Sequence variants of a nanobody modelled against kinesin light chain-related 1

Target, protein kinesin light chain-related 1 from rosids (possibly a single domain of it): MSLHVLVSIYSSLGRFEEAISVLERAIQVPDPPRSADHAFAAFFDHMQLGDMFSMLGQVDRSIACYEEGLKIQIEALGETDPRVRETCRFEFLCF

Starting binder, a nanobody (VHH) of 123 residues: EVQLVESGGGLVKPGGSLRLSCAASDFTLSTNIMAWFRQAPGKEREFVSAIYPGDITEYARSVKGRFTISRDNAKNSLYLQMNSLRAEDTAVYYCAASRFFFGPTDEKIYDYWGQGTLVTVSS

Predicted complex (target, then binder):
């Protein structure tokens, strides 16, 4: 079972703190990027974490997570990539 | 504005196959959770399948092994290949997209919905 599915299961049960615990352990020791897949996984982990904090009403922490995810995405894809602009638009982060 | 448009529904006999398509505009499918839901006459809308970034997939128990969700990032399109169709698969099928990165079986997390495409499985 992938990390993302596990987080979704905890989240559907309303166990947001447990989802956060799982995600924070996964993020704490970032692997050096060896492929686009590693950057994508790191991006998604931060976006999921942002969602968990948002569900708990911790807006400042949520925004910080989304900003970190966006930073990873920009480093991997460049600022002009449509996926970067979409992240900015939907998370209200840009510029 | 984000738009999702389903196509590919139709009439098919039991045991047959159909492939549903969902074309997205102003929304990039590869970075978000996308899903198919369906609503049979007189029933509540129910989860069918979802795809996560990284092409991880999830299926309702009733369709697992028969249905396959996929996407084509170049065409910004989501697909549902439906095989071994049964009468109980008769429903309007909806494409859905979420800005959230969790909770794919709960229809309340989906921000964007298509208009639906009818699938009828009948002898």
């Amino acid at each position: 079972m992938s990390l993302h599915v596990l987080v979704s299961i905890y989240s559907s049960l309303g166990r947001f703190e447990e989802a956060i615990s799982v995600l924070e352990r996964a993020i704490q020791v970032p692997d050096p990027p060896r492929s686009a897949d590693h950057a994508f996984a790191a991006f998604f982990d931060h976006m999921q974490l942002g969602d968990m904090f948002s569900m708990l009403g911790q807006v400042d922490r949520s925004i910080a997570c989304y900003e970190e995810g966006l930073k990873i995405q920009i480093e991997a894809l460049g600022e002009t990539d449509p996926r970067v602009r979409e992240t900015c638009r939907f998370e209200f982060l840009c510029f | 504005e984000v738009q999702l448009v389903e196509s590919g529904g139709g009439l098919v006999k039991p045991g047959g196959s159909l492939r549903l398509s969902c074309a997205a505009s102003d929304f990039t499918l590869s970075t978000n959770i996308m899903a198919w839901f369906r609503q049979a006459p007189g029933k509540e809308r129910e989860f069918v399948s979802a795809i996560y970034p990284g092409d991880i997939t999830e299926y309702a128990r009733s369709v697992k092994g028969r249905f396959t969700i996929s996407r084509d990032n170049a065409k910004n399109s989501l697909y549902l290949q439906m095989n071994s169709l049964r009468a109980e698969d008769t429903a309007v099928y909806y494409c859905a997209a979420s800005r959230f990165f969790f909770g794919p079986t709960d229809e309340k997390i989906y921000d964007y919905w298509g208009q639906g495409t009818l699938v009828t499985v009948s002898s």

The site is almost entirely helical. The target presents nonpolar side chains there (including Val5, Phe40, Phe43, Phe44, Met47, Met52, Met55 and Phe90), mixed with polar ones (Ser8, Ser11, Gln48, Tyr66) and charged ones (Asp51, Arg83, Glu86, Arg89, Glu91). Numbering is sequential along each chain and follows no antibody scheme.

All structures and effects on binding are computed, so they are plausible estimates rather than measurements. Each design is made by editing the parent sequence, meaning the best nanobody up to that point, in its binding loops (CDR1, CDR2 and CDR3). The starting binder has no reliably modelled position on the target.

Design 1 carries Asp26Ser + Ser30Asp, and the prediction is, in a word, worse. Together the edits move a negative charge along CDR1. Neither this design nor the parent sequence can be placed with confidence, so contacts cannot explain the difference.

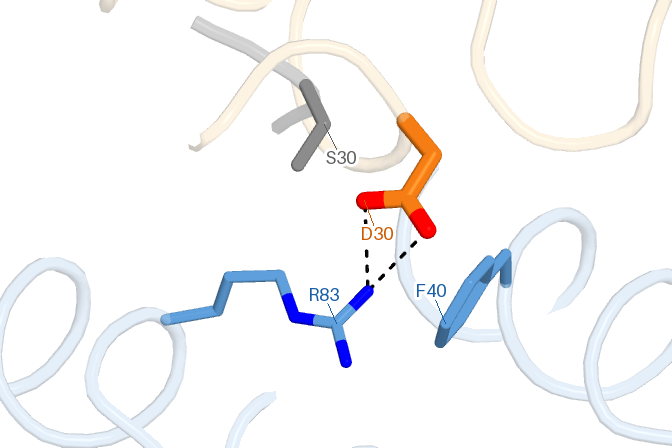
Ser30Asp is shown with target Phe40 and Arg83, with the old side chain in gray, the new one in orange and target residues in blue. Throughout, dashed lines are the polar contacts of just the one model drawn; some don't hold up in repeat predictions, and the text doesn't count them.

Design 2, Asn32Tyr, counts as a predicted loss for binding. A small amide in CDR1 becomes a large aromatic side chain. In this background the binding geometry is uncertain with either residue, and the edit is not kept.

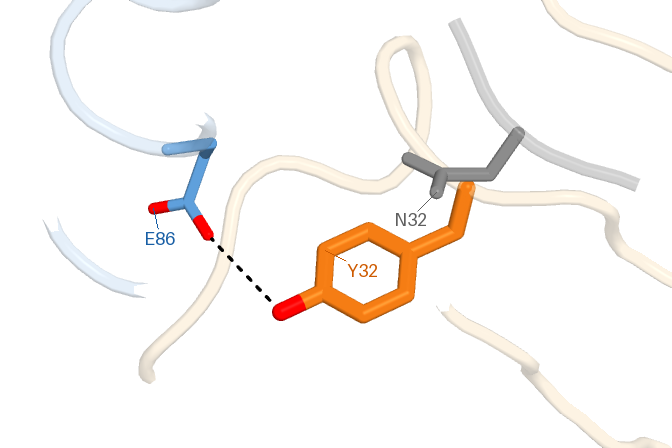
Asn32Tyr is shown with target Glu86.

In the presence of Phe102Arg + Tyr112Ser (design 3), predicted binding appears diminished. CDR3 gives up aromatic rings for a positive charge and a small hydroxyl group. The loss of nonpolar surface may matter, but there is no dependable complex in which to check this.

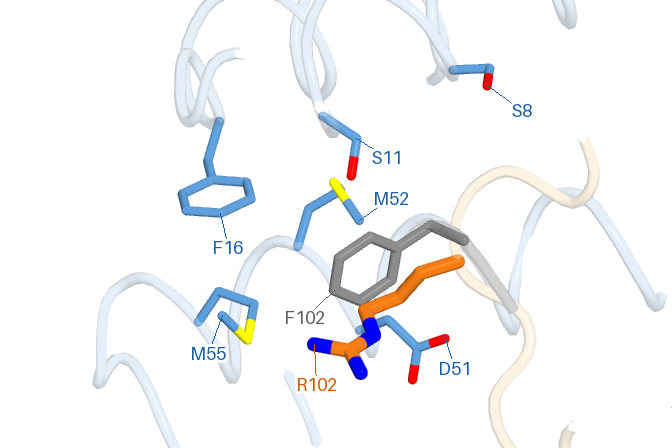
Phe102Arg is shown with target Ser8, Ser11, Phe16, Asp51, Met52 and Met55.

For design 4, Ile56His + Tyr112Trp, the computed result is best summed up as worse. A branched hydrocarbon in CDR2 becomes a polar ring, and an aromatic residue in CDR3 grows larger. The pose remains unresolved, and the effects of the edits cannot be separated.

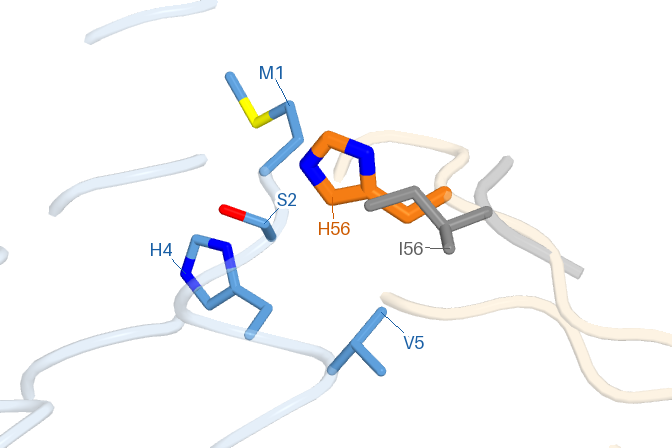
Ile56His is shown with target Met1, Ser2, His4 and Val5.

Design 5, Asp26Gly + Glu58Tyr, is a setback for modelled binding. It removes acidic groups from CDR1 and CDR2, adding backbone freedom to the former and a ring to the latter. No trustworthy contacts emerge, and the starting binder remains the parent sequence.

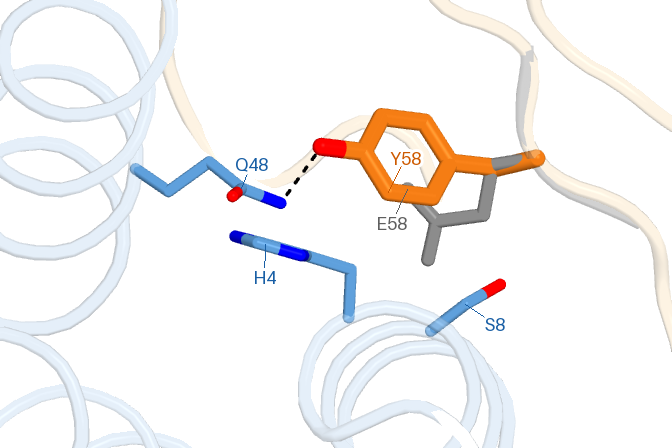
Glu58Tyr is shown with target His4, Ser8 and Gln48, with the old binder laid onto the new pose.

With Asn32Lys + Ile56Thr (design 6), predicted binding appears enhanced. The nanobody now adopts a credible pose. Its Lys32, in CDR1, rests against target Phe90, as the long hydrocarbon stem of lysine allows. Its Thr56, in CDR2, only grazes target Ser2 and Val5, and a small polar residue may suit this peripheral position better than isoleucine. Neither edit can be credited alone, and both pass into the new parent sequence.

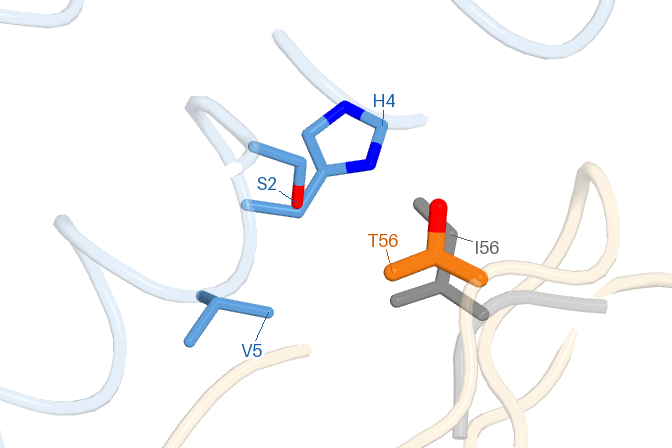
Ile56Thr is shown with target Ser2, His4 and Val5.

The prediction for design 7, Gly103Leu, is in short far worse. In the parent sequence, the backbone of Gly103 in CDR3 hydrogen-bonds to target Ser8, whereas the leucine variant cannot be placed reliably. Glycine probably permits a close approach to the helix, or a loop shape, that a bulky side chain prevents.

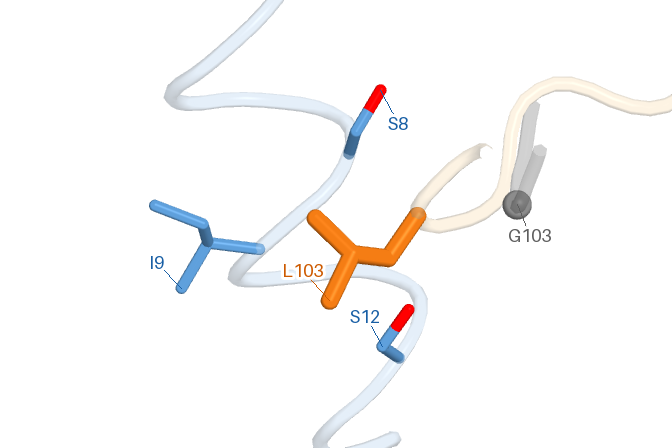
Gly103Leu is shown with target Ser8, Ile9 and Ser12.

Design 8, Asp26Gly + Tyr52Arg, counts as a heavy loss for predicted binding. Before the edits, binder Tyr52 in CDR2 lies against target His4, Val5 and Phe44 and hydrogen-bonds to target Ser8, while the backbone of binder Asp26 bonds to target Arg89. Afterwards the pose is uncertain. Arginine seems a poor substitute for a ring that combines nonpolar packing with a hydrogen bond, although the glycine may also contribute.

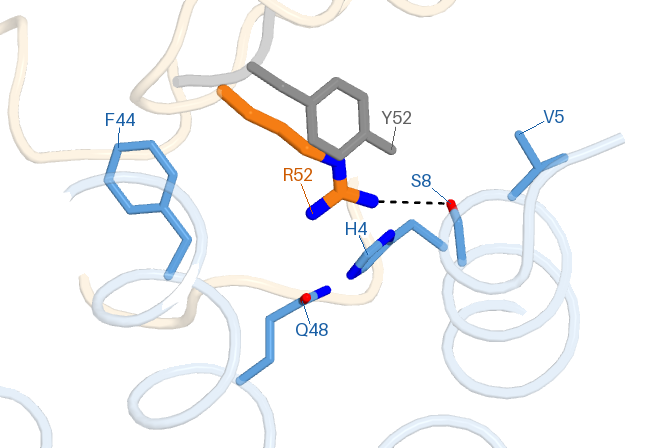
Tyr52Arg is shown with target His4, Val5, Ser8, Phe44 and Gln48.

In the presence of Asp26Asn + Phe27Asn (design 9), modelled binding appears reduced. Binder Phe27, in CDR1, contacts target Phe90 in the parent sequence, and the variant has no well-defined placement. Asparagine at position 26 could in principle keep the backbone bond to target Arg89, so the lost aromatic contact is the likelier cause, though it is not tested alone.

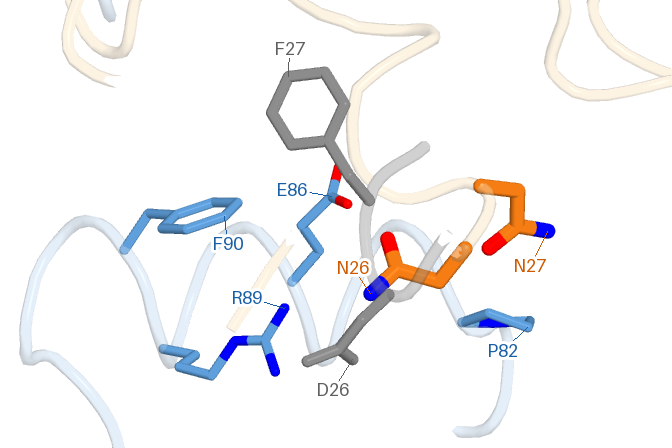
Phe27Asn and Asp26Asn are shown with target Pro82, Glu86, Arg89 and Phe90, with the variant laid onto the earlier design's pose.

Design 10 combines Asp26Thr + Ser30Asn, and the computed verdict is much worse. In the parent sequence these CDR1 residues offer only the backbone bond from Asp26 to target Arg89 and a glancing contact from Ser30 to target Arg83. The variant no longer docks convincingly, and such modest contacts do not explain so large a decline.

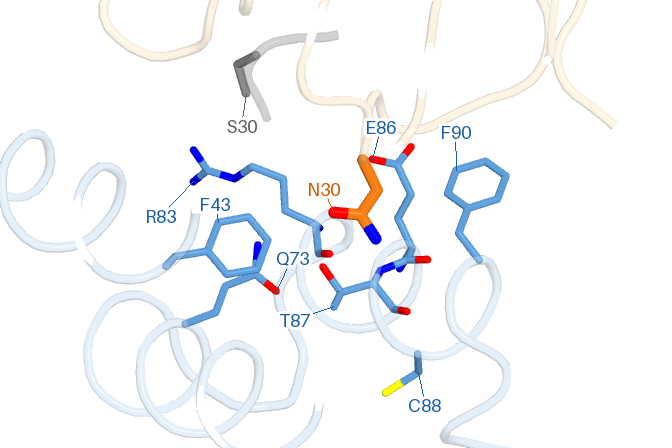
Ser30Asn is shown with target residues including Phe43, Arg83, Glu86, Thr87 and Phe90, with the variant laid onto the earlier design's pose.

Design 11, Lys32Phe, is a losing edit for predicted binding. The contact between binder Lys32 and target Phe90 gives way to an uncertain pose, although phenylalanine might seem a natural partner for that ring. A purely nonpolar side chain may be ill suited to this part of the site, where target Glu86 is also close.

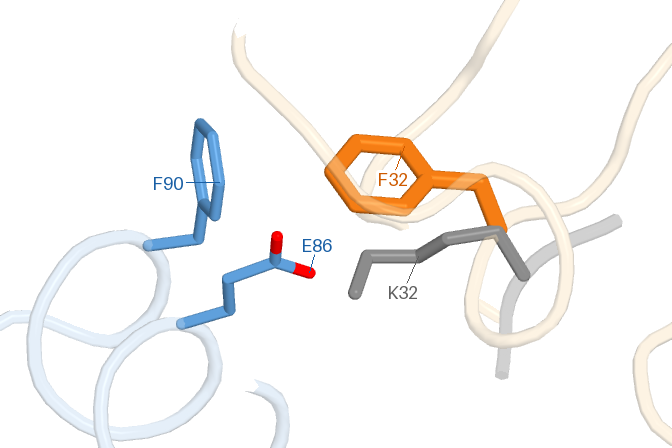
Lys32Phe is shown with target Glu86 and Phe90.

With Phe100Arg (design 12), binding appears stronger in the prediction. Binder Phe100, in CDR3, only brushes target Asp51. The arginine lies against that residue, forms salt bridges with target Asp51 and Glu91, and hydrogen-bonds to target Tyr66. Neighbouring binder Phe101 also gains contact with target Asp51. The benefit plausibly comes from giving an acidic patch a positively charged hydrogen-bond donor, a role that a phenyl ring cannot fill. Arg100 joins Lys32 and Thr56 in the parent sequence.

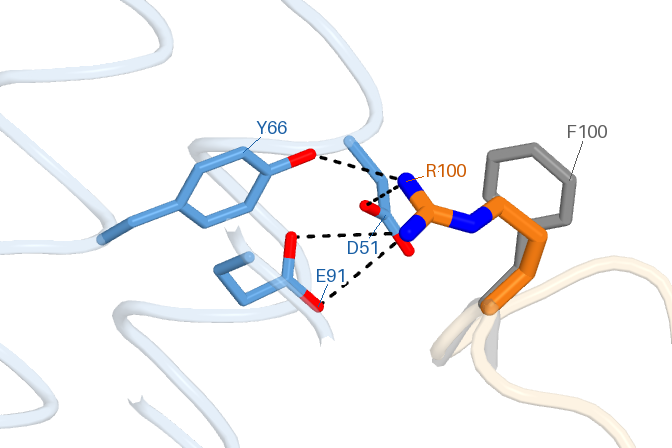
Phe100Arg is shown with target Asp51, Tyr66 and Glu91.

Put briefly, design 13, Glu58Met + Phe101Val, is predicted to be far worse. In the parent sequence, Phe101 sits among target Phe43, Phe44, Met47, Gln48 and Asp51, and its backbone hydrogen-bonds to target Gln48 and Asp51. Binder Glu58, in CDR2, leans on target Val5. The variant lacks a dependable pose. Valine is probably too short to fill the space of the ring, but the methionine may share responsibility.

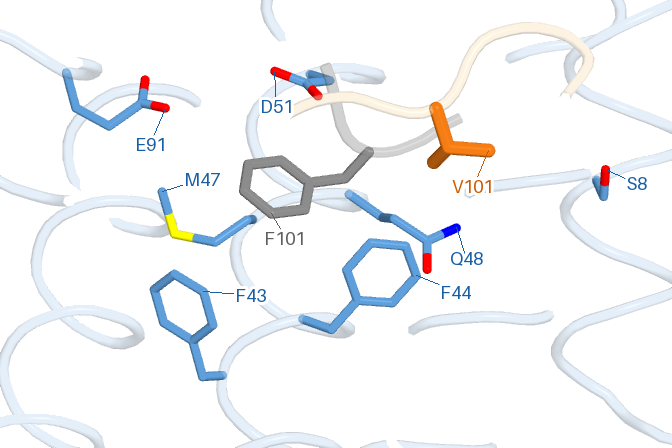
Phe101Val is shown with target residues including Phe43, Phe44, Met47, Gln48 and Asp51.

Design 14, Thr56Ile + Arg100Gly, is a major setback for computed binding. Isoleucine returns where binder Thr56 lightly meets target Ser2 and Val5, and glycine removes the side chain that reaches target Asp51, Tyr66 and Glu91. Confidence in the pose is lost. Losing the salt bridges is a reasonable explanation in view of design 12, though the reversion at position 56 may add to it.

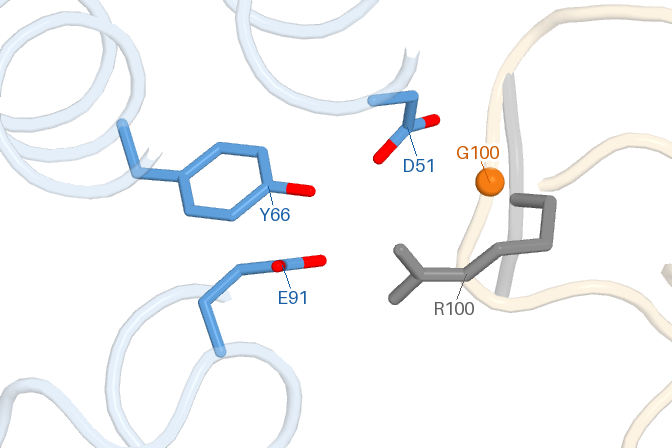
Arg100Gly is shown with target Asp51, Tyr66 and Glu91.

In the presence of Ile33Gln + Phe102Tyr (design 15), predicted binding appears greatly diminished. Beforehand, binder Ile33 in CDR1 rests on target Phe44, and binder Phe102 in CDR3 nestles against target Ser11, Asp51, Met52 and Met55. The variant's contacts cannot be assigned reliably. Both edits bring polar groups to largely nonpolar surfaces, where shedding water may be costly, and either could be responsible.

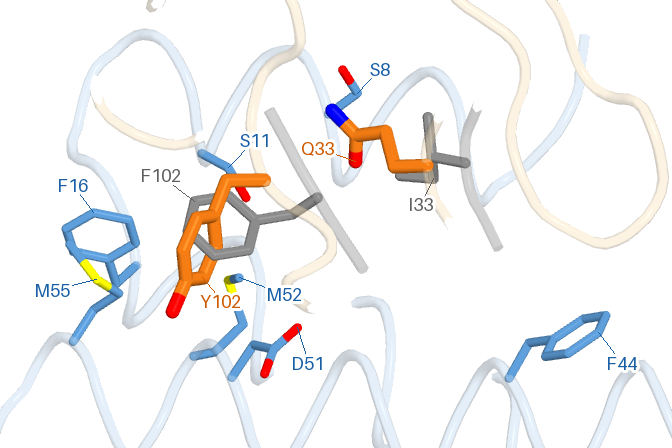
Phe102Tyr and Ile33Gln are shown with target residues including Ser11, Phe44, Asp51, Met52 and Met55.

For design 16, Ile33Arg + Phe101Met, the modelled outcome comes down to much worse. Both original residues contact target Phe44, and without them the nanobody has no convincing placement. Arginine brings a charge to that nonpolar surface, while methionine stays hydrophobic but lacks a flat, rigid ring. The result agrees with designs 13 and 15, although neither position is ever edited alone.

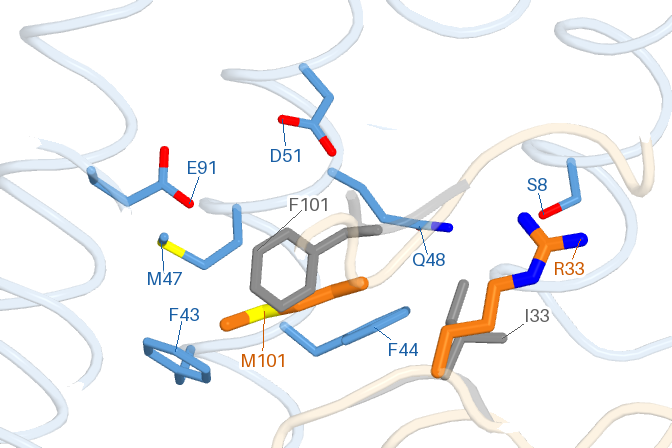
Phe101Met and Ile33Arg are shown with target residues including Phe43, Phe44, Met47, Gln48 and Asp51, with the variant laid onto the earlier design's pose.

Design 17, Lys32Tyr + Pro104Thr, counts as a large win for predicted binding. In the parent sequence from design 12, Lys32 contacts target Phe90 and forms a salt bridge with target Glu86. Tyrosine gives up the salt bridge and lies against both residues. In CDR3, Pro104 presses on target Ser8, which threonine only skims. Elsewhere, binder Tyr52 gains packing against target Ser8 and binder Pro53 against target Phe40, while binder Thr31 loses its packing against target Arg83.

A ring with a polar tip may suit the border between target Phe90 and Glu86, and removing proline may let CDR3 settle differently. However, tyrosine at position 32 is unfavorable in the starting background (design 2), so any benefit from it appears to depend on other residues, and Pro104Thr is not tested alone. Both edits are kept.

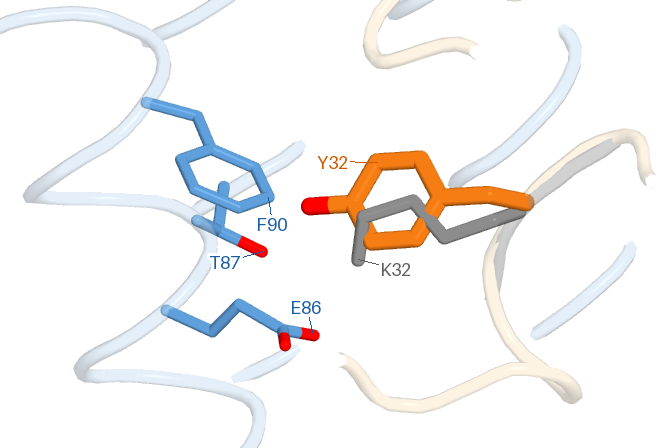
Lys32Tyr is shown with target Glu86, Thr87 and Phe90.

Design 17 is the best of the series and differs from the starting binder by Asn32Tyr + Ile56Thr + Phe100Arg + Pro104Thr. It is predicted to be far better than the start, with moderate confidence in the modelled interface.

Its sequence is: EVQLVESGGGLVKPGGSLRLSCAASDFTLSTYIMAWFRQAPGKEREFVSAIYPGDTTEYARSVKGRFTISRDNAKNSLYLQMNSLRAEDTAVYYCAASRRFFGTTDEKIYDYWGQGTLVTVSS

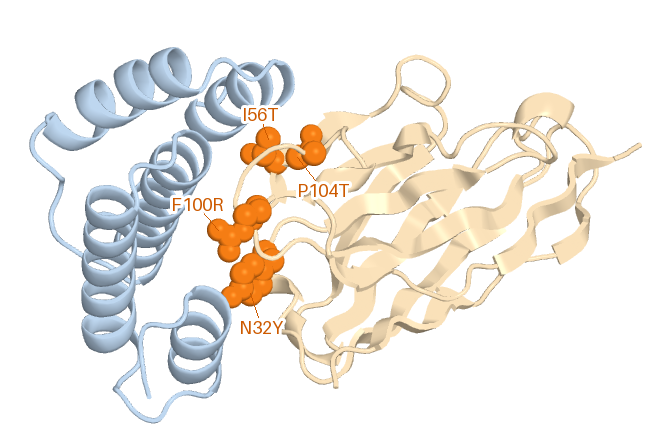
The whole final complex is shown with the target in pale blue, the binder in pale orange and the side chains that differ from the start as orange spheres.

The predictions favor a CDR3 that matches both the acidic and the nonpolar parts of the site. Single edits support arginine at binder position 100, facing target Asp51, Glu91 and Tyr66, and glycine at 103, beside target Ser8. Paired edits suggest keeping phenylalanine at 101, against target Phe43, Phe44, Met47 and Gln48, and at 102, against target Met52 and Met55.

Around this core, the models favor binder Ile33, Tyr52 and Pro53 as nonpolar cover for target Phe44, with the tyrosine also hydrogen-bonding to target Ser8. Binder Phe27, Tyr32 and Arg99 gather around target Phe90, and binder Thr28 hydrogen-bonds to target Glu86. Tyrosine at 32 is favored only in the design that also has Thr56, Arg100 and Thr104. The changes to avoid, according to the predictions, are bulk at binder position 103, phenylalanine at 32 and loss of the positive charge at 100. Less certainly, because the evidence comes from combined edits, they also disfavor replacing Asp26, removing the rings at 27, 52 or 101, and placing polar or charged groups at 33 or 102.